Reshaping a nanobody against a phosphotyrosine protein phosphatase I domain

Our starting design was a 122-residue nanobody that sat with its CDR3 loop along a strand of its target, a phosphotyrosine protein phosphatase I domain-containing protein. Every structure and outcome here was computed, with effects on binding inferred from models rather than measured.

The target sequence: MVTVLFICTGNAARSQMAEGLLKNMNSRLNVLSAGTKPEGLNPKATIAMEKIGIDISNQISKNITDLEWKEADYAITLCGSANETCVSMPWPENCIKFHWPIKDPKTAEEFQIARDDIKRRIEKFLEEL

The starting nanobody: QVQLVESGGGSVQPGGSLRLSCVVSGYTEGIFYIGWFRQVPGKGLEWVSGIYVGDGSTYYADSVKGRFTISQDNAKNTVYLQMNSLKPEDTAMYYCAAFELEEETGRVIEYWGKGTQVTVSS

The two are predicted to dock like this:
């Protein structure tokens, strides 16, 4: 089973929406998300995902160090700060890494823009699997 | 083709110094980070130090902070690791790695050297 790990600083918004999107689009993947400084699931992310019919309300904000991050087949960072942390981690050689910079959303509209940007990147990622 | 060649390893007594070099050939503008990692046989890979190519920011693992210094010479496409006050626990194979961001896909591409041995023993 292929494991995909989405990472951002807070694991509150961008990585949570990414987890929900990829789970919805491909049920055969083991999809996780984490943060370097977890802040809890942001309700605006839940609302933005609900608007496209995806329920992420049960997803958990969590620290990457609490996961078996060395078991990830793909590690995908969604902000520059998370990318900086991840390059200093000794990932196994077989882990394929991506950096998808997504602007930190603040307003409901910005959350929908970020959600849709992440969706487009996931669609391209899946075409190349 | 990006290739990395480490040099400068060797044997030294505790308290001694060594300077590792990592020469990067086939350099591309997408390379954003160069780091040093180390591995003791039978143990996992450990991050040691890294430098961001663009702004020159440097970072260190707690176990080497204050003893090791990473630097770069852009004219020679070379990254250095100055290792002072060496301890037996610094004994390892030292690897240099370069990280490149592929713009089209966002893929982070890693290039690894073959390593240079550092042995610290009395």
């Amino acid at each position: 089973m292929v494991t995909v790990l989405f990472i951002c600083t807070g694991n509150a918004a961008r990585s949570q929406m990414a987890e929900g999107l990829l789970k919805n689009m491909n049920s055969r993947l083991n999809v996780l998300s984490a943060g370097t400084k977890p802040e809890g699931l942001n309700p605006k992310a839940t609302i933005a995902m609900e608007k496209i019919g995806i329920d992420i309300s049960n997803q958990i904000s969590k620290n990457i160090t609490d996961l078996e991050w060395k078991e990830a087949d793909y590690a995908i960072t969604l902000c520059g700060s998370a990318n900086e942390t991840c390059v200093s981690m000794p990932w196994p050689e077989n882990c394929i890494k991506f950096h998808w910079p997504i602007k930190d959303p603040k307003t409901a509209e910005e959350f929908q823009i970020a959600r849709d940007d992440i969706k487009r990147r996931i669609e391209k990622f899946l075409e190349e699997l | 083709q990006v290739q990395l060649v480490e040099s400068g390893g060797g044997s030294v007594q505790p308290g001694g110094s060594l300077r590792l070099s990592c020469v990067v050939s086939g350099y591309t503008e997408g390379i954003f980070y160069i780091g040093w990692f180390r591995q003791v046989p039978g143990k996992g890979l450990e991050w040691v130090s890294g430098i961001y190519v663009g702004d020159g920011s440097t970072y260190y693992a707690d176990s080497v902070k204050g003893r090791f210094t990473i630097s770069q010479d852009n004219a020679k496409n070379t990254v250095y690791l100055q290792m002072n006050s060496l301890k037996p626990e610094d004994t390892a194979m030292y690897y240099c790695a370069a990280f490149e961001l592929e713009e089209e896909t966002g893929r982070v591409i890693e290039y690894w050297g073959k390593g240079t041995q550092v042995t610290v023993s009395s």

Numbering runs sequentially along each chain, without an antibody scheme. The binder's Thr105, Gly106 and Val108 made backbone hydrogen bonds to target Trp100, His99 and Lys97, respectively, and its Glu110 formed a salt bridge with that lysine. Next door, binder Phe32, Tyr33, Trp47, Tyr52 and Phe99 covered a helical patch made of target Glu84, Val87 and Ser88. Each candidate carried several swaps in the binder and was compared with its parent, the best design up to that point.

The first candidate had aspartate in place of Phe99, alanine in place of Leu101 and tryptophan in place of Glu104. Its predicted grip was far looser than before. The old residues had touched target Val87, His99 and Lys124, respectively. No reliable pose emerged, so lost hydrophobic packing is only a plausible explanation.

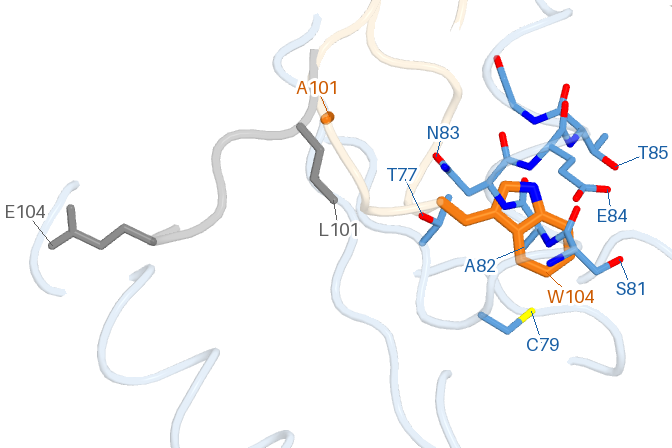
Tryptophan in place of Glu104 and alanine in place of Leu101, overlaid on the parent's pose near target Asn83 and Glu84, with old side chains gray, new ones orange and target residues blue. Dashes in these pictures mark polar contacts in a single prediction; the text counts only contacts that most of the models share.

Next came serine in place of Thr105, glutamate in place of Gly106 and leucine in place of Arg107. The prediction for binding: strongly unfavorable. This stretch had followed the target strand, with Arg107 against target Ile96 and Phe98, and now the binder could not be placed with confidence. Perhaps the close backbone pairing left no room for a side chain at 106.

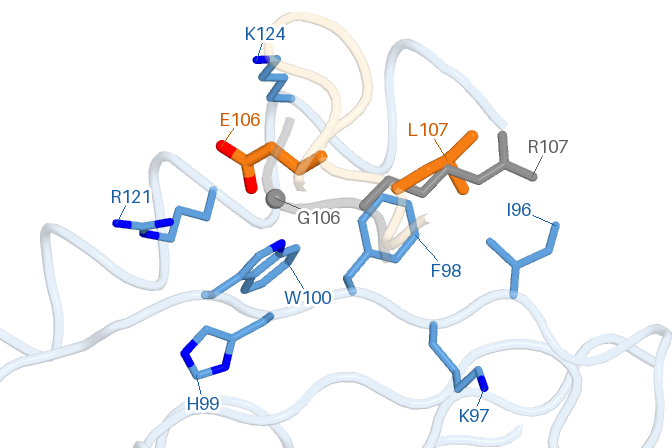
Glutamate in place of Gly106 and leucine in place of Arg107, beside target Ile96 through Trp100.

The binder bearing lysine in place of Leu101, valine in place of Glu104 and glutamine in place of Glu110 was expected to engage far less tightly than the parent. Its pose was uncertain. Glutamine lacks the charge that had paired Glu110 with target Lys97, which may have contributed.

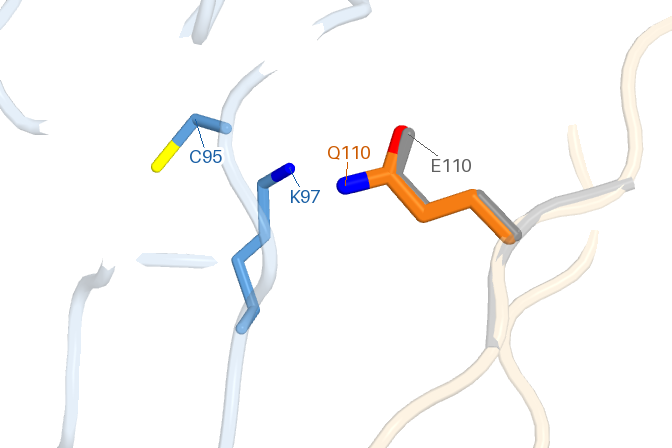
Glutamine in place of Glu110, overlaid on the parent's pose near target Cys95 and Lys97.

Still on the starting design, a candidate took asparagine in place of Gly30, threonine in place of Tyr33 and asparagine in place of Leu101. Its modelled grip was far tighter than before. Tyr33 had rested on target Val87, whereas the smaller threonine hydrogen-bonded to target Asn83 and Glu84. Leu101 had leaned on target His99, whereas asparagine bonded to its backbone. Position 30 made no lasting contact either way.

Binder Phe32 and Tyr52 also reached target His99, although Glu104 lost its bond to target Lys124. Short polar side chains plausibly suited the polar groups here, but no single swap can take the credit. This candidate became the parent, with all three swaps carried forward.

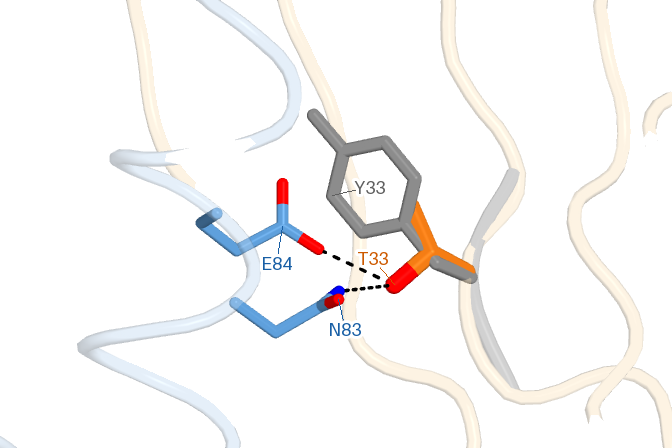
Threonine in place of Tyr33 near target Asn83 and Glu84, with the old binder overlaid on the new pose.

Then came leucine in place of Asn101, with tryptophan in place of both Thr105 and Arg107. The computed effect on binding: heavily unfavorable. No dependable pose was found. Leucine's side chain could not bond to the backbone of target His99, and the tryptophans may have crowded the strand around target Phe98 and Trp100.

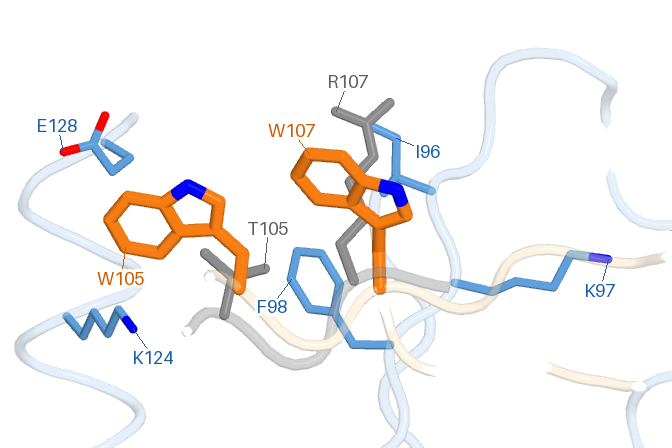
Tryptophan in place of Thr105 and Arg107, near target Ile96, Phe98 and Lys124.

With arginine in place of Thr33, leucine in place of Tyr52 and lysine in place of Tyr59, the binder was predicted to engage much less tightly than the parent. The pose shifted. Arg33 merely grazed target Cys86 and Ser88, Leu52 left target Gly80 and His99 for Ala82, and Lys59 moved from target Glu84 to bond with the backbone of Asn83. That bond apparently could not repay those lost at binder positions 33, 52 and 101.

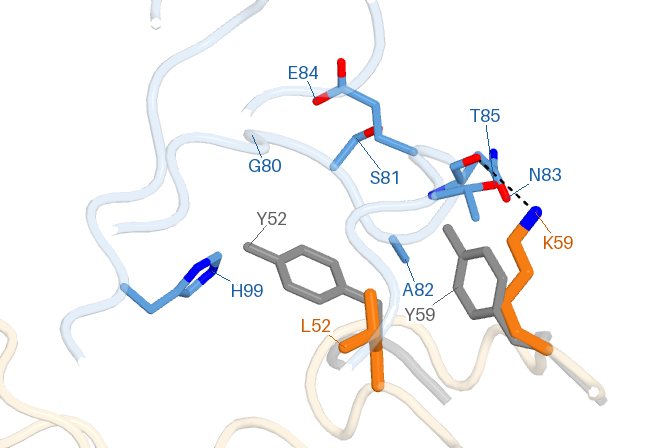
Leucine in place of Tyr52 and lysine in place of Tyr59, near target Ala82, Asn83 and His99.

Another candidate had leucine in place of Phe32, isoleucine in place of Thr33 and arginine in place of Val108. Its expected grip was far looser, and its position unresolved. Isoleucine lacked threonine's hydroxyl for target Asn83 and Glu84, while arginine brought a positive charge where valine had nestled against target Lys97 and Phe98. Either could have hurt.

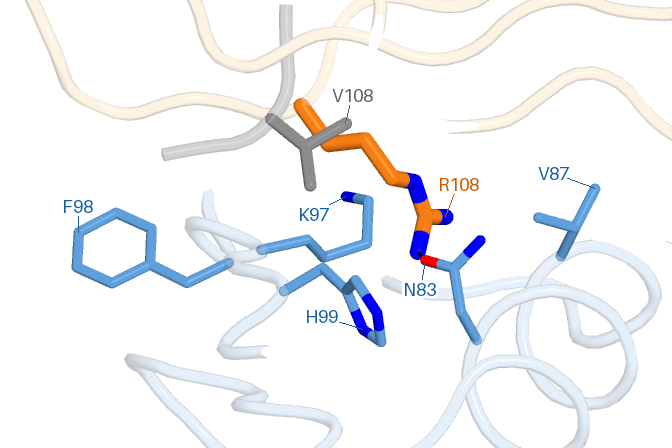
Arginine in place of Val108, near target Val87, Lys97 and Phe98.

What about asparagine in place of Phe32, tyrosine in place of Thr33 and aspartate in place of Thr105? For predicted binding, this was very unfavorable. The ring that had covered target Asn83 and His99 was gone, and aspartate may have been repelled by target Glu128, though there was no trustworthy pose to check.

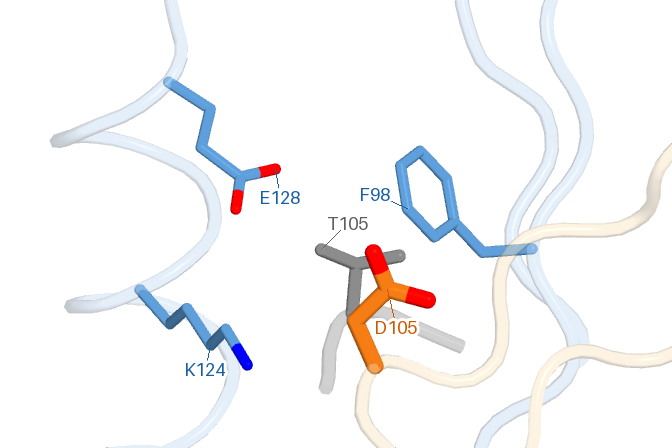
Aspartate in place of Thr105, near target Phe98, Lys124 and Glu128.

The binder carrying aspartate in place of Tyr52, leucine in place of Asn101 and tyrosine in place of Glu110 engaged far less tightly than the parent in the model. It found no convincing placement. The old residues had supplied hydrogen bonds to target His99 and the salt bridge to target Lys97, so separate anchors probably failed together.

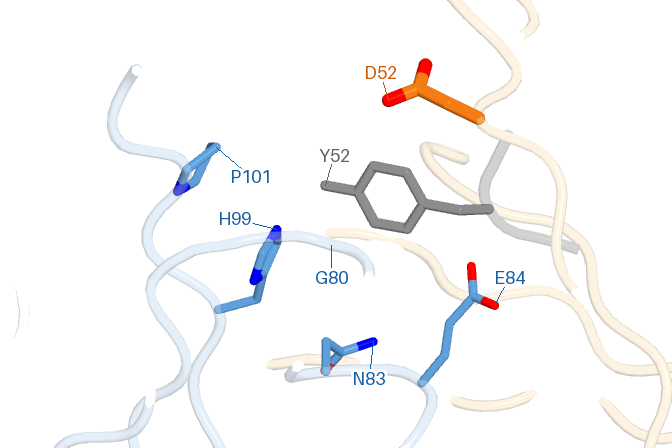
Aspartate in place of Tyr52, near target Gly80, Glu84 and His99.

With isoleucine in place of Phe32, leucine in place of Gly50 and alanine in place of Glu110, the predicted grip was much looser than before. The new contacts could not be established. Alanine could not pair with target Lys97, isoleucine offered target His99 no ring, and leucine may have been too bulky where glycine had just brushed target Glu84.

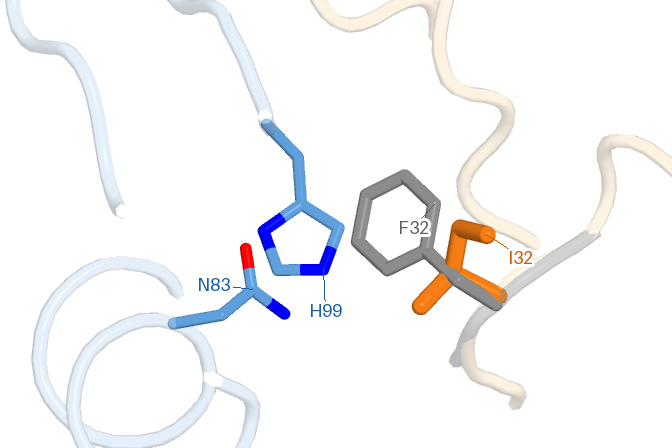
Isoleucine in place of Phe32, overlaid on the parent's pose near target Asn83 and His99.

Next were methionine in place of both Phe32 and Ile51, and phenylalanine in place of Tyr52. The binding forecast: strongly unfavorable. Ile51 had hardly met the target, but Phe32 and Tyr52 had both contacted its His99. Removing the tyrosine hydroxyl presumably cost a hydrogen bond there, although the pose was too uncertain to say.

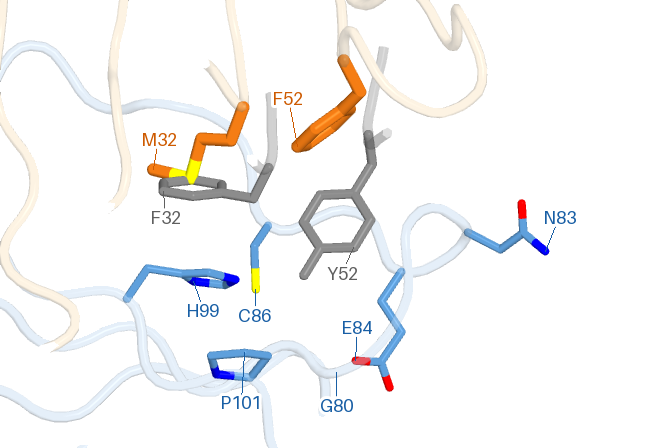
Phenylalanine in place of Tyr52 and methionine in place of Phe32, near target Gly80, Asn83 and His99.

A binder with serine in place of both Phe32 and Asn101, and asparagine in place of Gly106, was computed to engage far less tightly than the parent. Each replaced residue had met target His99, through packing or a bond to its backbone. No clear pose remained, possibly because the fit around that histidine had come apart.

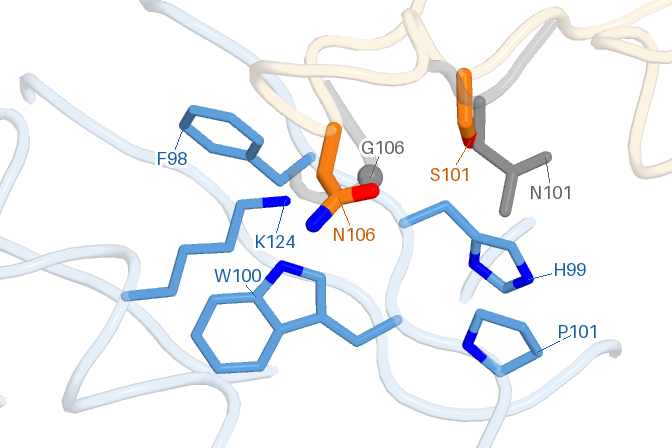
Asparagine in place of Gly106 and serine in place of Asn101, near target Phe98, His99 and Trp100.

The following candidate had alanine in place of Thr33, methionine in place of Ile34 and tryptophan in place of Tyr52. Its modelled grip was far looser, with no settled pose. Ile34 had made no steady contact. Alanine gave up the hydroxyl facing target Asn83 and Glu84, and tryptophan may have fitted poorly between target Gly80 and His99.

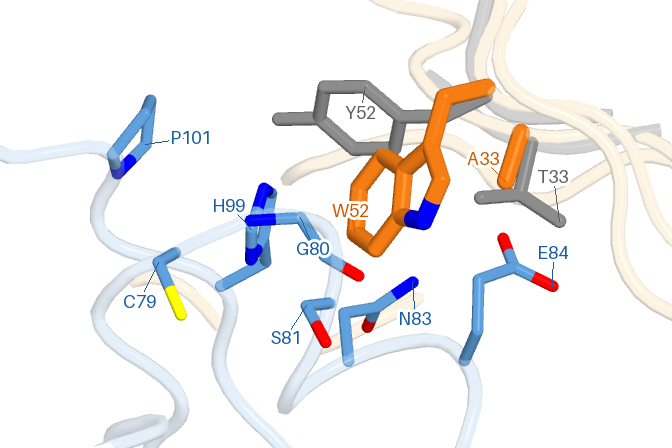
Tryptophan in place of Tyr52 and alanine in place of Thr33, overlaid on the parent's pose near target Gly80, Glu84 and His99.

Then came asparagine in place of Thr33, arginine in place of Tyr59 and proline in place of Arg107. The expected effect on binding: sharply unfavorable. Asn33 bonded to target Glu84 but not Asn83, Arg59 lay against target Ser81 and Glu84, and Pro107 still covered target Ile96 and Phe98. However, binder Thr105 and Gly106 lost their backbone bonds to the strand, suggesting that proline had distorted the loop. Binder Glu104 gained a salt bridge to target Arg120 but also approached the like-charged target Asp117.

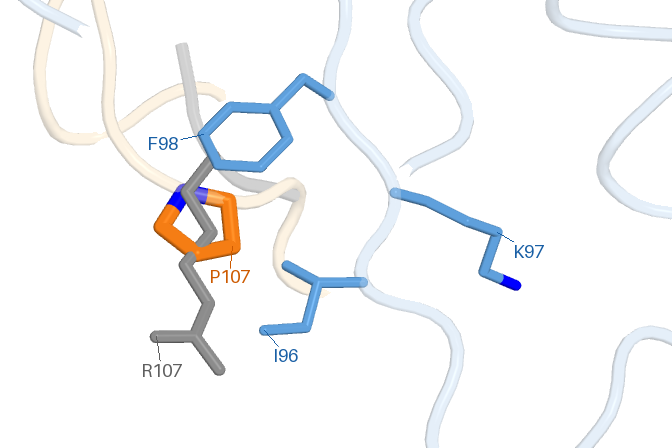
Proline in place of Arg107, beside target Ile96, Lys97 and Phe98.

With serine in place of both Phe32 and Phe99, and alanine in place of Val108, the binder was predicted to engage much less tightly than the parent. It could not be positioned reliably. All three side chains shrank, probably thinning the packing over target His99, Val87 and Phe98.

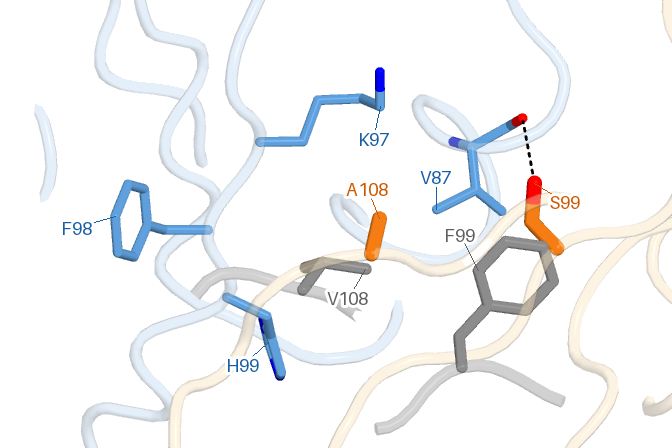
Alanine in place of Val108 and serine in place of Phe99, near target Val87, Lys97 and Phe98.

Another candidate took tryptophan in place of Ile51, leucine in place of Tyr52 and phenylalanine in place of Tyr59. Its computed grip was far looser than before. Trp51 found no stable partner, Leu52 traded target Gly80 and His99 for Ser81, and Phe59 traded target Glu84 for Ala82. New framework packing appeared, but binder Thr33 and Thr105 lost their bonds to target Asn83 and Trp100. Packing seemed a poor substitute for these polar contacts.

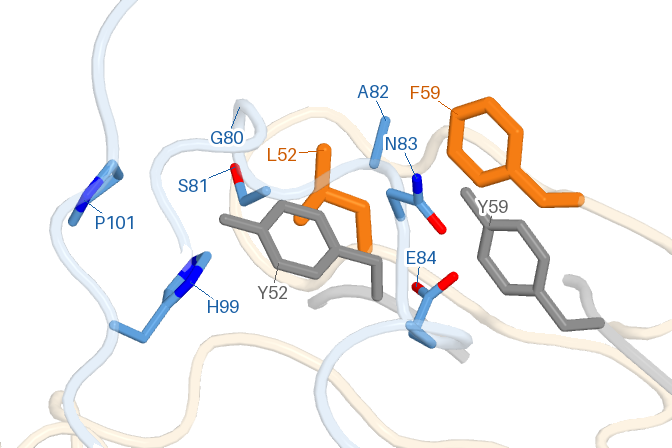
Leucine in place of Tyr52 and phenylalanine in place of Tyr59, near target Ser81, Ala82 and His99.

Then came tyrosine in place of Phe32, aspartate in place of Glu102 and threonine in place of Ile109. The prediction for binding: favorable. Tyr32 kept the ring against target Asn83 and His99 and added a hydrogen bond to Asn83. Binder Tyr59, Thr105 and Val108 gained packing against target Ser81, Lys124 and His99, respectively. Positions 102 and 109 had no steady contact before or after, so the hydroxyl is a tempting explanation, though it was never tested alone. All three swaps were kept.

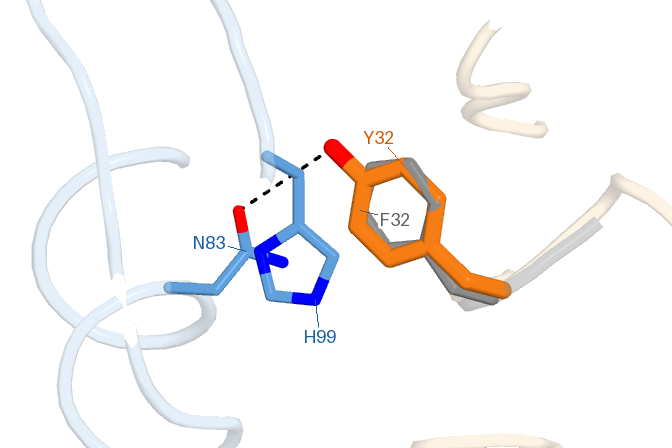
Tyrosine in place of Phe32, beside target Asn83 and His99.

That candidate was the best overall, with a confidently modelled interface and predicted binding far better than at the start. It carried Asn30, Tyr32, Thr33, Asn101, Asp102 and Thr109.

Its sequence: QVQLVESGGGSVQPGGSLRLSCVVSGYTENIYTIGWFRQVPGKGLEWVSGIYVGDGSTYYADSVKGRFTISQDNAKNTVYLQMNSLKPEDTAMYYCAAFENDEETGRVTEYWGKGTQVTVSS

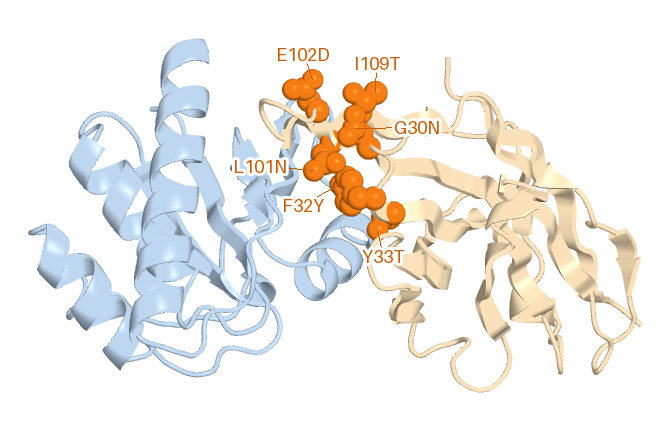
The whole final complex, with the target pale blue, the binder pale orange and side chains that differ from the start as orange spheres.

So what did this target want? Because swaps always came in groups, the lessons for single positions are inferences. Along the target strand, the predictions favored a CDR3 able to make backbone hydrogen bonds through Thr105, an unencumbered Gly106 and a compact, hydrophobic Val108. They also favored keeping binder Arg107 across target Ile96 and Phe98, and a negative charge at binder 110 facing target Lys97.

Around target Asn83, Glu84 and His99, they favored short hydrogen-bonding side chains at binder 33 and 101, and tyrosines that both packed and bonded at 32 and 52. Binder Trp47, Tyr59 and Phe99 supplied aromatic cover for the helical patch. The predictions went against combinations that shrank this cover, neutralized Glu110, replaced Thr33 or Tyr52, or put extra bulk or proline into the stretch of CDR3 that paired with the target's strand.